# A minibinder against a helical surface of a Phytophthora TKL protein kinase

The binder covers a mostly helical surface of a TKL protein kinase from Phytophthora, where exposed aliphatic and aromatic side chains are bordered by charged residues and short stretches of loop. All structures and binding effects described here are computed predictions, not experimental findings.

Target sequence, possibly a single domain: MKETDNSYVSVWEDPQLIALRLNANEIEDVRKIGGGAFADVWLVKYRGTQLFASKRLRKMQETQQNTHRFVEEIKMASKFDHPNIVMLVGAAWTIESELQALSEYMVGGDLREFLIYPHTPRTWTDRKLQIATDVIEALVYLHSFNPSVVHRDLKSRNILLSKEMQAKMTDFGVSRIMSEENTMTQGVGTSRWEAPEVLAGKEDYNQAADIFSFGVVRSIRSR

Starting binder, 85 residues: SLNLEGGEPKAIIMFLKSVIELLKELRKRGNDDLIEEFDERMDAIDEKAKKAVEKTNDPEEIKEIMKQYFKEAAEAYEDAKEKMQ

Structure prediction before any mutation:
């Protein structure tokens, strides 16, 4: 029995992470499909047949602190079971490094790319209204938790589309790691709304998060 | 009737859900002119709030701006709903 403080337990011994473990030897890289300042996303083939998305820290970002944060993201995502939240399949790693999170592959890509595509109408269409409905259902589901789950980095790039154009929310619990992505979105325009933490008084935190989410869903019409 | 000034954590999201359902019903009825009117009104309300928020870093002032925003959004919603009927 360890006599030390649990704050020093290795993430590689975390029972929740171990329960999600997949065999890394059964995962074949296909191609890179996305990335940000801290992580890359790869299309992978699992057991020779099934396509998944694999999220990985970049080598320069694979610090102990960032790895711990990534493990917490994986554990958070593993708790969700909803048709409008991207399903976490599992995690794989080799020698206490090269952690990857496997999730369902969303063939339709991200919502931002869909909205800026030249032939996508700039008005409310039945498709956009269904996408908005899908996102709202994910938000309702997250609010059903006690305490409520707040997506600190909701944006059109974190809403992915299935082959059938069903919208699903992704990228939970990594706002500190993803702060560089907020900088990247500033190139399209400064965020219309403050981050939830800036808008919130202690008593209004969930309301601030809802305000931010409202703005994101309103933007589905034109962006 | 929605109370967007209350402290209920999900009131804003439920209002947003109501707005989307209204837009779906307006499309079903072929009320494209009313949808355009609602969208133009909401765009003006959005722009007003955006400009006001950009002029301040005071969290309490931002809260008041957002309260006014949702009050105006609820009025736009109710007006569109009445015109549909």
């Amino acid at each position: 029995m360890k006599e030390t403080d649990n704050s020093y337990v290795s993430v590689w011994e975390d029972p929740q992470l171990i329960a999600l473990r997949l065999n890394a030897n059964e995962i074949e890289d296909v191609r890179k499909i996305g990335g940000g300042a801290f992580a890359d996303v790869w299309l992978v083939k699992y057991r020779g047949t099934q396509l998944f998305a694999s999220k990985r820290l970049r080598k320069m970002q694979e610090t102990q602190q960032n790895t711990h944060r990534f493990v917490e993201e994986i554990k958070m995502a593993s708790k969700f079971d909803h048709p409008n939240i991207v399903m976490l399949v599992g995690a794989a790693w080799t020698i206490e490094s090269e952690l990857q999170a496997l999730s369902e592959y969303m063939v339709g890509g991200d919502l931002r790319e869909f909205l800026i595509y030249p032939h996508t109408p700039r008005t409310w269409t039945d498709r956009k209204l269904q996408i908005a409905t899908d996102v709202i259902e994910a938000l309702v589901y997250l609010h059903s938790f006690n305490p409520s789950v707040v997506h600190r980095d909701l944006k059109s790039r974190n809403i992915l589309l299935s082959k059938e154009m069903q919208a699903k929310m992704t990228d939970f619990g990594v706002s500190r790691i993803m702060s560089e992505e907020n900088t990247m979105t500033q190139g399209v325009g400064t965020s219309r709304w403050e981050a939830p933490e800036v808008l919130a008084g202690k008593e209004d935190y969930n309301q601030a998060a809802d305000i931010f989410s409202f703005g994101v869903v309103r933007s589905i019409r034109s962006r | 009737s929605l109370n967007l000034e209350g402290g209920e954590p999900k009131a804003i999201i439920m209002f947003l859900k109501s707005v989307i359902e209204l837009l779906k019903e307006l499309r079903k009825r072929g009320n494209d002119d009313l949808i355009e009117e609602f969208d133009e009104r909401m765009d003006a309300i959005d722009e007003k709030a955006k400009k006001a928020v950009e002029k301040t870093n005071d969290p309490e002032e931002i809260k008041e701006i957002m309260k006014q925003y949702f009050k105006e959004a609820a009025e736009a919603y109710e007006d569109a709903k009445e015109k549909m009927q």

The binder has three helices. Helix 1 lies along target W124, L129, I136 and F214, helix 2 faces target R192, R218 and R221, and helix 3 meets target W193, I211 and F214. Below, residues numbered up to 85 are the binder's, and higher numbers are the target's.

Each variant is built on and compared with the template, the best design so far. Its substitutions are carried forward only where stated.

## Helix 1 and its neighbors

The predicted binding outlook for L4N+I12Y+K17Q is negative. I12 touches target Q207, D210, I211 and F214, whereas tyrosine keeps only I211. Neutral Q17 stays against I136 but gives up the salt bridge to E137, and position 4 has no lasting contact in either form. The binder also moves, and no single cause can be isolated.

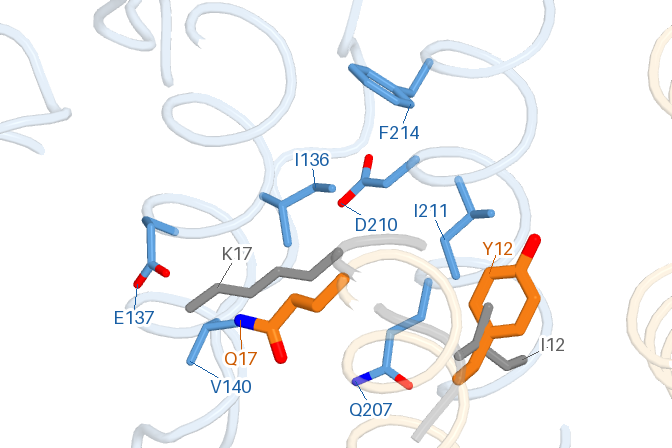
I12Y and K17Q near target I136, E137, I211 and F214, with old side chains gray, new ones orange and target residues blue. The close-ups each come from a single predicted structure, whose polar contacts are dashed; the text follows the consensus of the predictions, so the two can differ.

Here I13G+D46E+K50E lowers predicted binding. I13 rests against target L139, H143 and D210, while glycine only grazes I136 and V140. E46 keeps the salt bridge to R218, and E50 takes over the pairing with R192 as the binder repositions. With these charges still paired, the missing isoleucine side chain is a plausible cause.

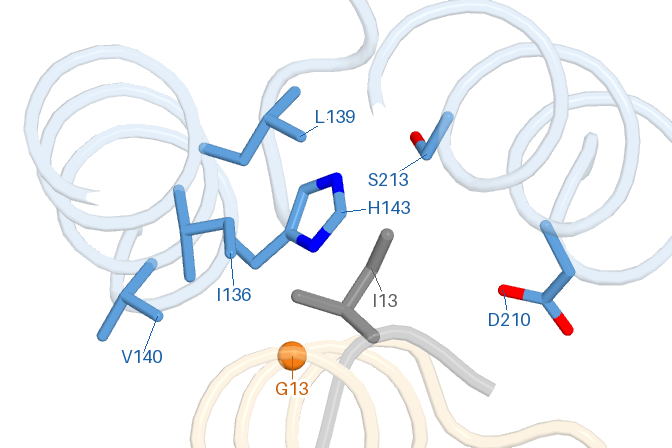
I13G with target I136, L139, V140, H143 and D210.

What K24D does in the model is sharply reduce binding. K24 lies against target L129, and with aspartate no reliable placement of the binder emerges. A short, acidic side chain probably cannot cover leucine as the hydrocarbon stem of lysine does.

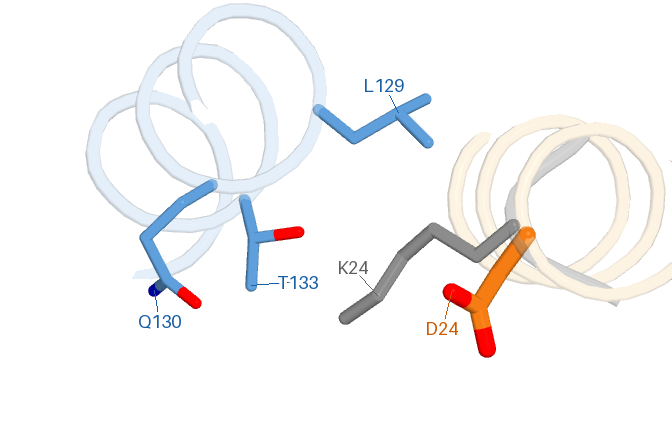
K24D with target L129, Q130 and T133.

## The N-terminal loop and the helix 1 face

For E5D+G7L+L16M, predicted affinity is up. Position 5 stays out of contact, while L7 reaches target Q207, which glycine does not. M16 keeps leucine's contacts with I136 and F214 and touches S213 in place of V217. Either the added loop contact or the flexible methionine could contribute. This variant becomes the template.

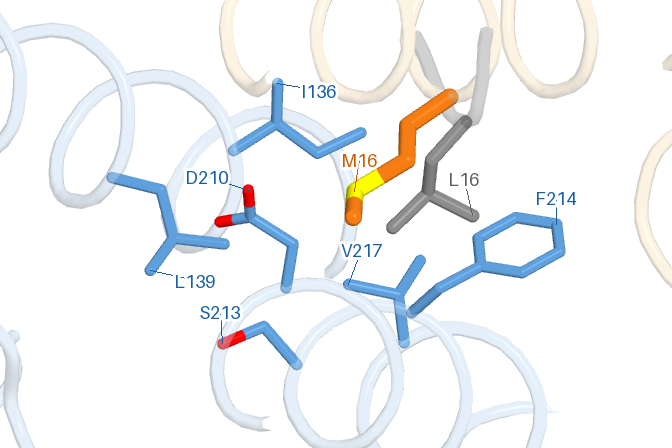
L16M with target I136, S213, F214 and V217.

The calculations indicate that R27Y disfavors complex formation. R27 forms a hydrogen bond to the backbone of target W124 and a salt bridge with D126. Tyrosine still lies against T125, D126 and L129 but makes neither polar interaction, which suggests that this edge needs more than surface coverage.

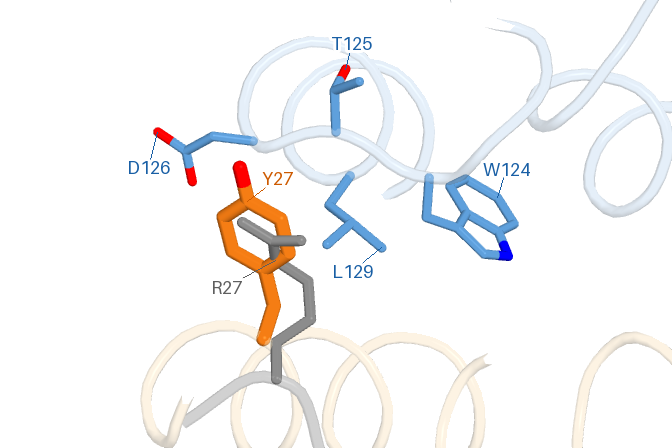
R27Y with target W124, T125, D126 and L129.

## Around target F214 and W124

With F15V, the computed outlook is strongly negative. F15 sits against target F214, whereas the smaller valine loses that contact and the binder shifts. The pairing of aromatic rings appears to help hold helix 1 in place.

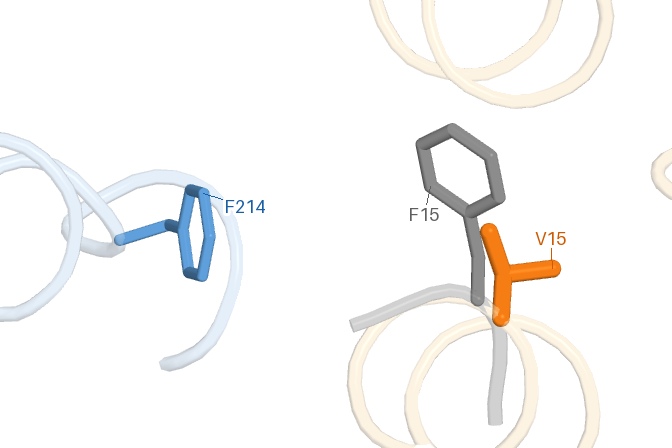
F15V with target F214.

I35A lowers predicted binding. I35 only brushes target W124, alanine has no lasting contact, and binder F70 loses I211. So marginal a contact does not readily explain the result, although I35 may support the binder's own packing.

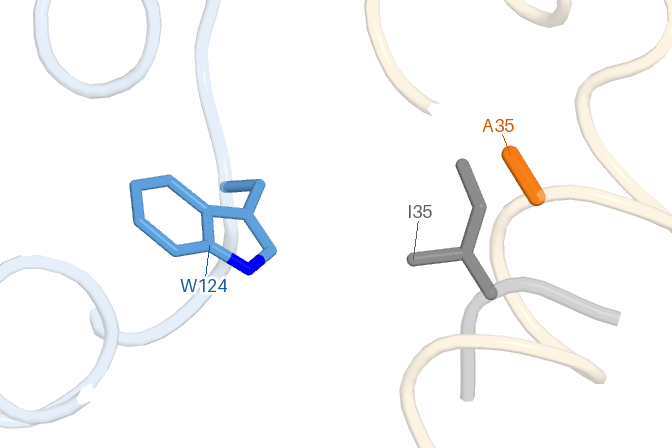
I35A with target W124.

The modelled effect of M16F+M42Q+N57A is a large reduction in binding. F16 keeps target S213 and F214 but trades I136 for V217, and the binder moves. Q42 loses methionine's contact with R218, while position 57 remains off the interface. The rigid ring and the polar replacement at 42 are both possible causes.

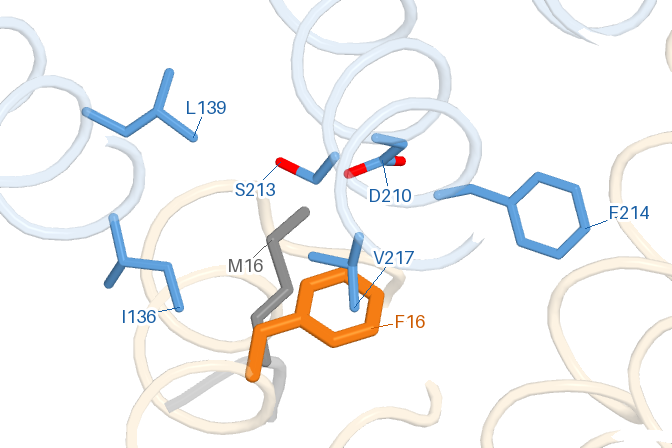
M16F with target I136, S213, F214 and V217.

F70Y sends predicted affinity up. The ring stays against target I211 and F214, and its new hydroxyl forms a hydrogen bond to the I211 backbone. Binder V19 also gains F214, and M66 gains F212. The benefit probably comes from adding a polar anchor without sacrificing nonpolar contact. This variant becomes the template.

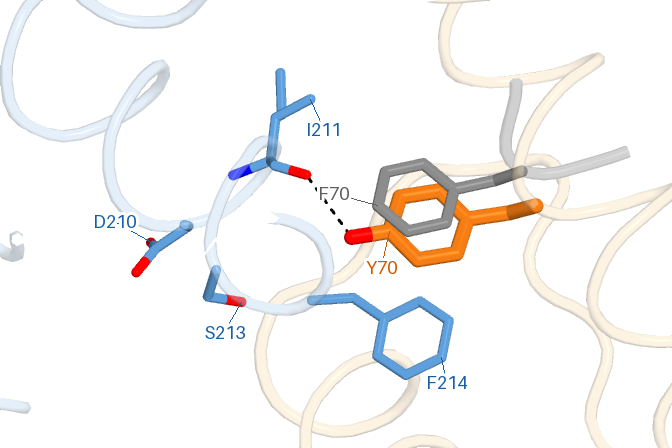
F70Y with target D210, I211, S213 and F214.

According to the calculations, M16L disfavors the complex. In this template, M16 touches target I136, S213, F214 and V217, and leucine keeps all but S213. Small gains near the binder's N-terminus accompany the loss of V53 contact with F212. This isolated reversal supports methionine, whose unbranched chain may fit the site more closely.

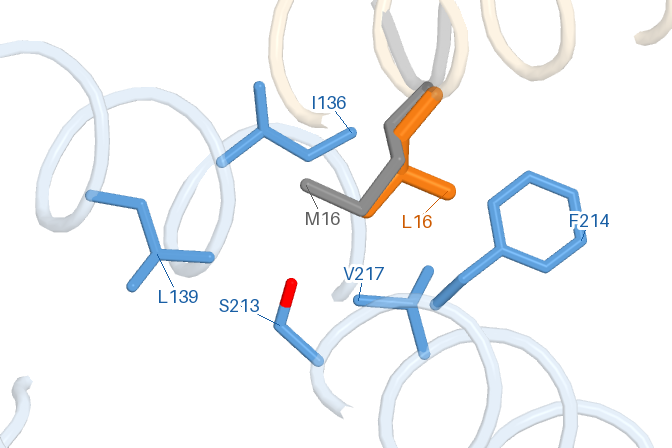
M16L with target I136, S213, F214 and V217.

For M16L+Y70W+A73G, the predicted outlook is strongly negative. In a displaced binder, L16 touches target I211 and F214 but loses I136, S213 and V217. W70 keeps I211 while losing the backbone hydrogen bond and F214, and G73 gives up alanine's faint contact with F214. The drop exceeds that for M16L alone, suggesting an added cost from the bulky indole, the helix-weakening glycine or both.

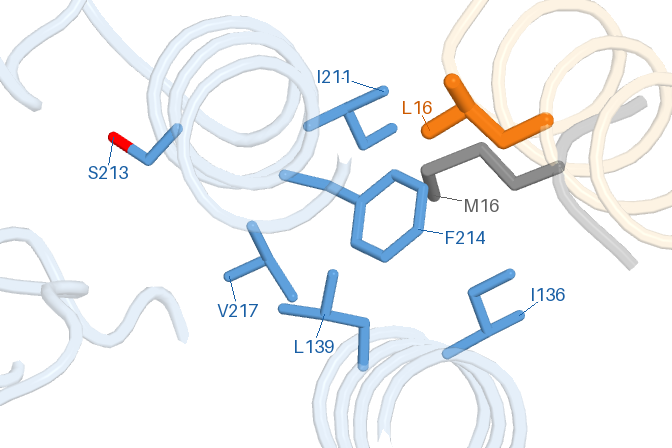
M16L with target I136, I211, S213, F214 and V217.

## The arginine patch and the rim

Here M42Y lowers expected binding. Tyrosine keeps methionine's contact with target R218 and adds F214, but elsewhere P9 loses D210, V53 loses F212 and Y69 loses W193. The larger ring may gain its local contact at the expense of the wider fit.

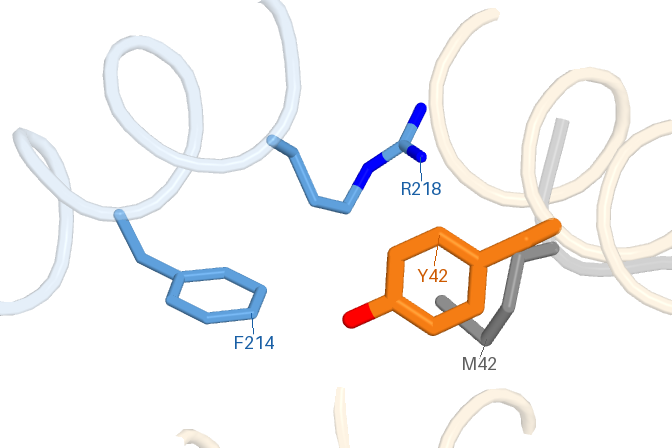
M42Y with target F214 and R218.

What P9K+D46E+Y69F does, as modelled, is reduce binding. K9 retains proline's contact with target H143 but not D210. E46 preserves the R218 salt bridge and F69 stays against F214, yet both lose W193. The binder shifts and Y70 loses its hydrogen bond, so these conservative changes and the proline replacement cannot be judged separately.

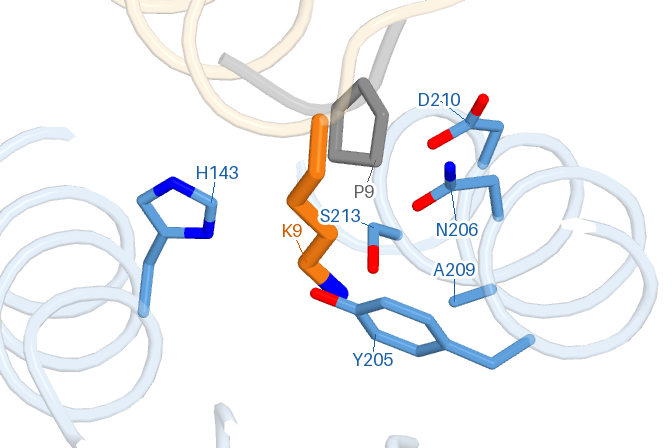
P9K with target H143, Y205, A209 and D210.

With I13Y+I20A+K50L, predicted affinity is far down, and no dependable bound arrangement is found. In the template, I13 meets target L139 and H143, and I20 covers W124, L129, A132 and I136. K50 lies against R192 and W193, with a hydrogen bond to the R192 backbone. Crowding at 13, a cavity at 20 and the loss of the lysine amine could each contribute.

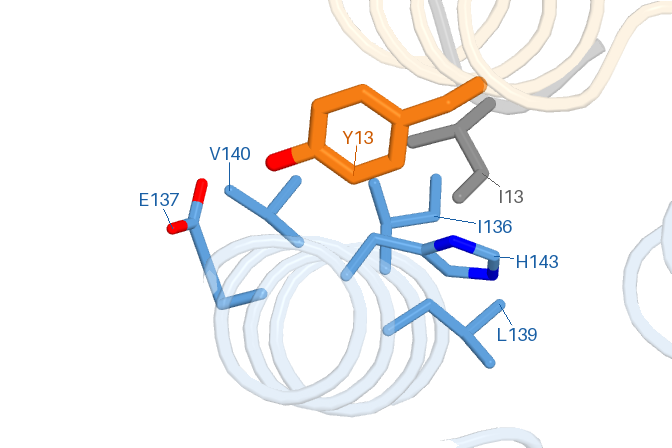
I13Y with target I136, L139, V140 and H143, shown with the variant superimposed on the template's pose.

The calculations indicate that I12V+K17Y+L23W strongly disfavors complex formation. V12 loses target I211, and Y17 keeps I136 but replaces the E137 salt bridge with a hydrogen bond. W23 adds R218 to leucine's contacts with W124 and L129, while neighboring I20 and R27 lose L129. The indole may crowd this region, though its effect is not isolated.

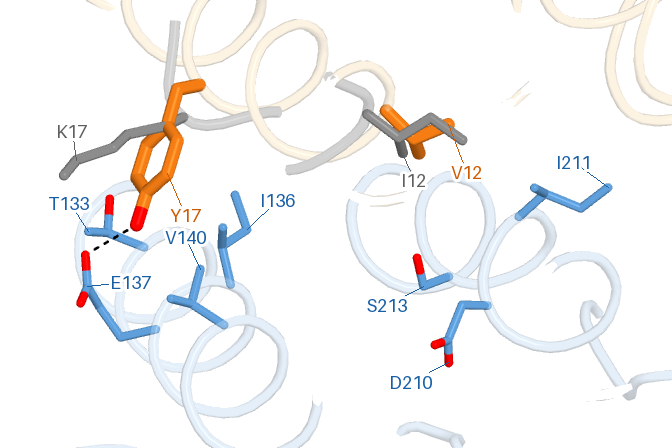
K17Y and I12V with target I136, E137, D210 and I211.

The predicted outlook for D43T is negative. D43 forms salt bridges with target R218 and R221, whereas neutral threonine makes no persistent contact. The binder moves, and L7, M16 and V53 each lose contact with part of the target. The carboxylate likely helps position the whole binder.

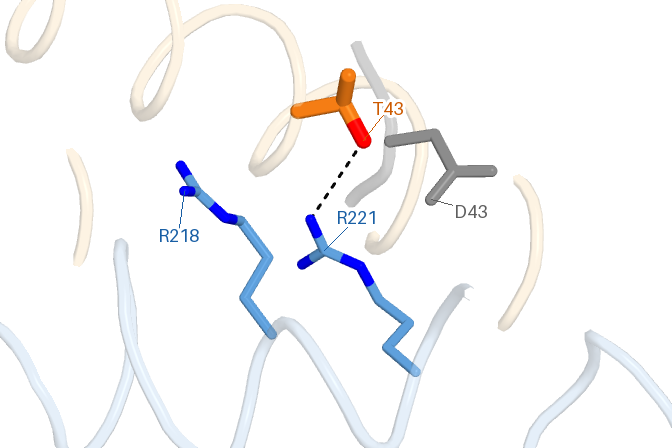
D43T with target R218 and R221.

## The W124 and R192 loops

I20V+L23V+D39H markedly lowers predicted binding. V20 keeps only target I136 of the patch that isoleucine covers, while V23 retains W124 and L129. H39 preserves the hydrogen bond to W124 but loses the salt bridges to R218 and R221. The binder shifts, plausibly from reduced nonpolar coverage and lost charge pairing together.

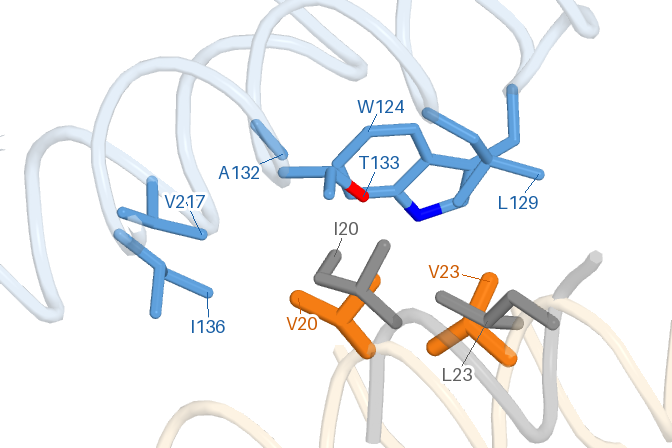
I20V and L23V with target W124, L129, A132 and I136.

In the model, F15A+K50G+K63E greatly reduces binding. A15 only skims target F214, G50 loses lysine's interactions with R192 and W193, and E63 drops a faint contact with Q207. Binder Y69 also loses W193. The result agrees with F15V, although the other substitutions may share the cost.

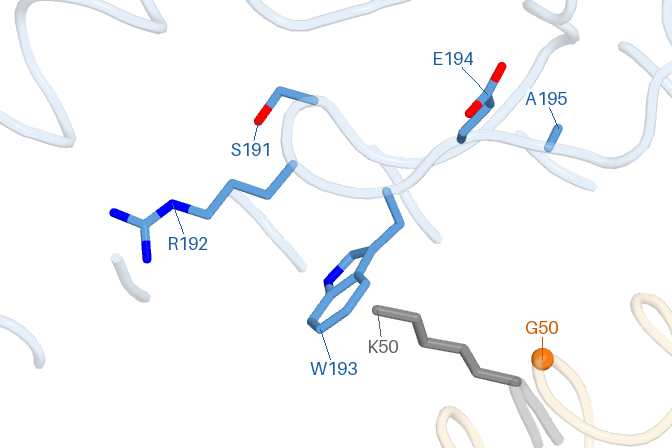
K50G with target S191, R192, W193 and E194.

## Interface requirements

The best design carries E5D+G7L+L16M+F70Y. It is predicted to bind far better than the starting binder, and its modelled interface is of high confidence.

Final binder: SLNLDGLEPKAIIMFMKSVIELLKELRKRGNDDLIEEFDERMDAIDEKAKKAVEKTNDPEEIKEIMKQYYKEAAEAYEDAKEKMQ

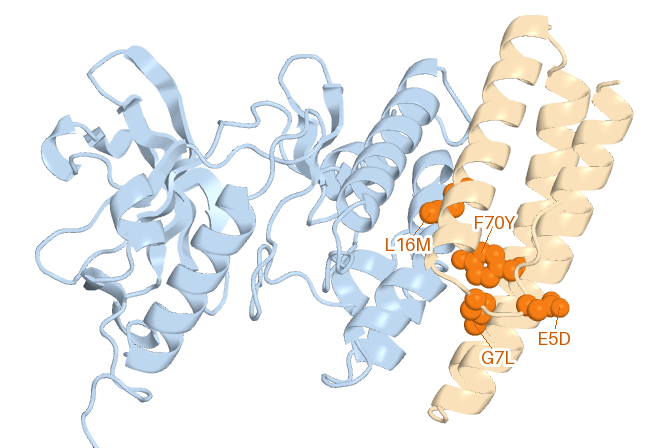
The final complex, with the target pale blue, the binder pale orange and side chains that differ from the start as orange spheres.

The predictions favor a closely fitted nonpolar center around target F214. Single substitutions support phenylalanine over valine at binder position 15, methionine over leucine at 16, and methionine over tyrosine at 42. At 70 they favor tyrosine, whose hydroxyl reaches the I211 backbone. Aliphatic I12, I13, I20 and L23 extend this surface, although they are varied only in combinations. I35 is also favored despite its marginal contact.

At the edges, the predictions favor long basic side chains at 24 and 27, facing target L129 and D126, and a carboxylate at 43, facing R218 and R221. Evidence from combined substitutions is also consistent with keeping K17 opposite E137, acidic D39 and D46 at the arginine patch, and K50 at the R192 loop. The changes to avoid, on these predictions, are shrinking the nonpolar anchors, neutralizing paired charges and placing large rings where aliphatic side chains already fit.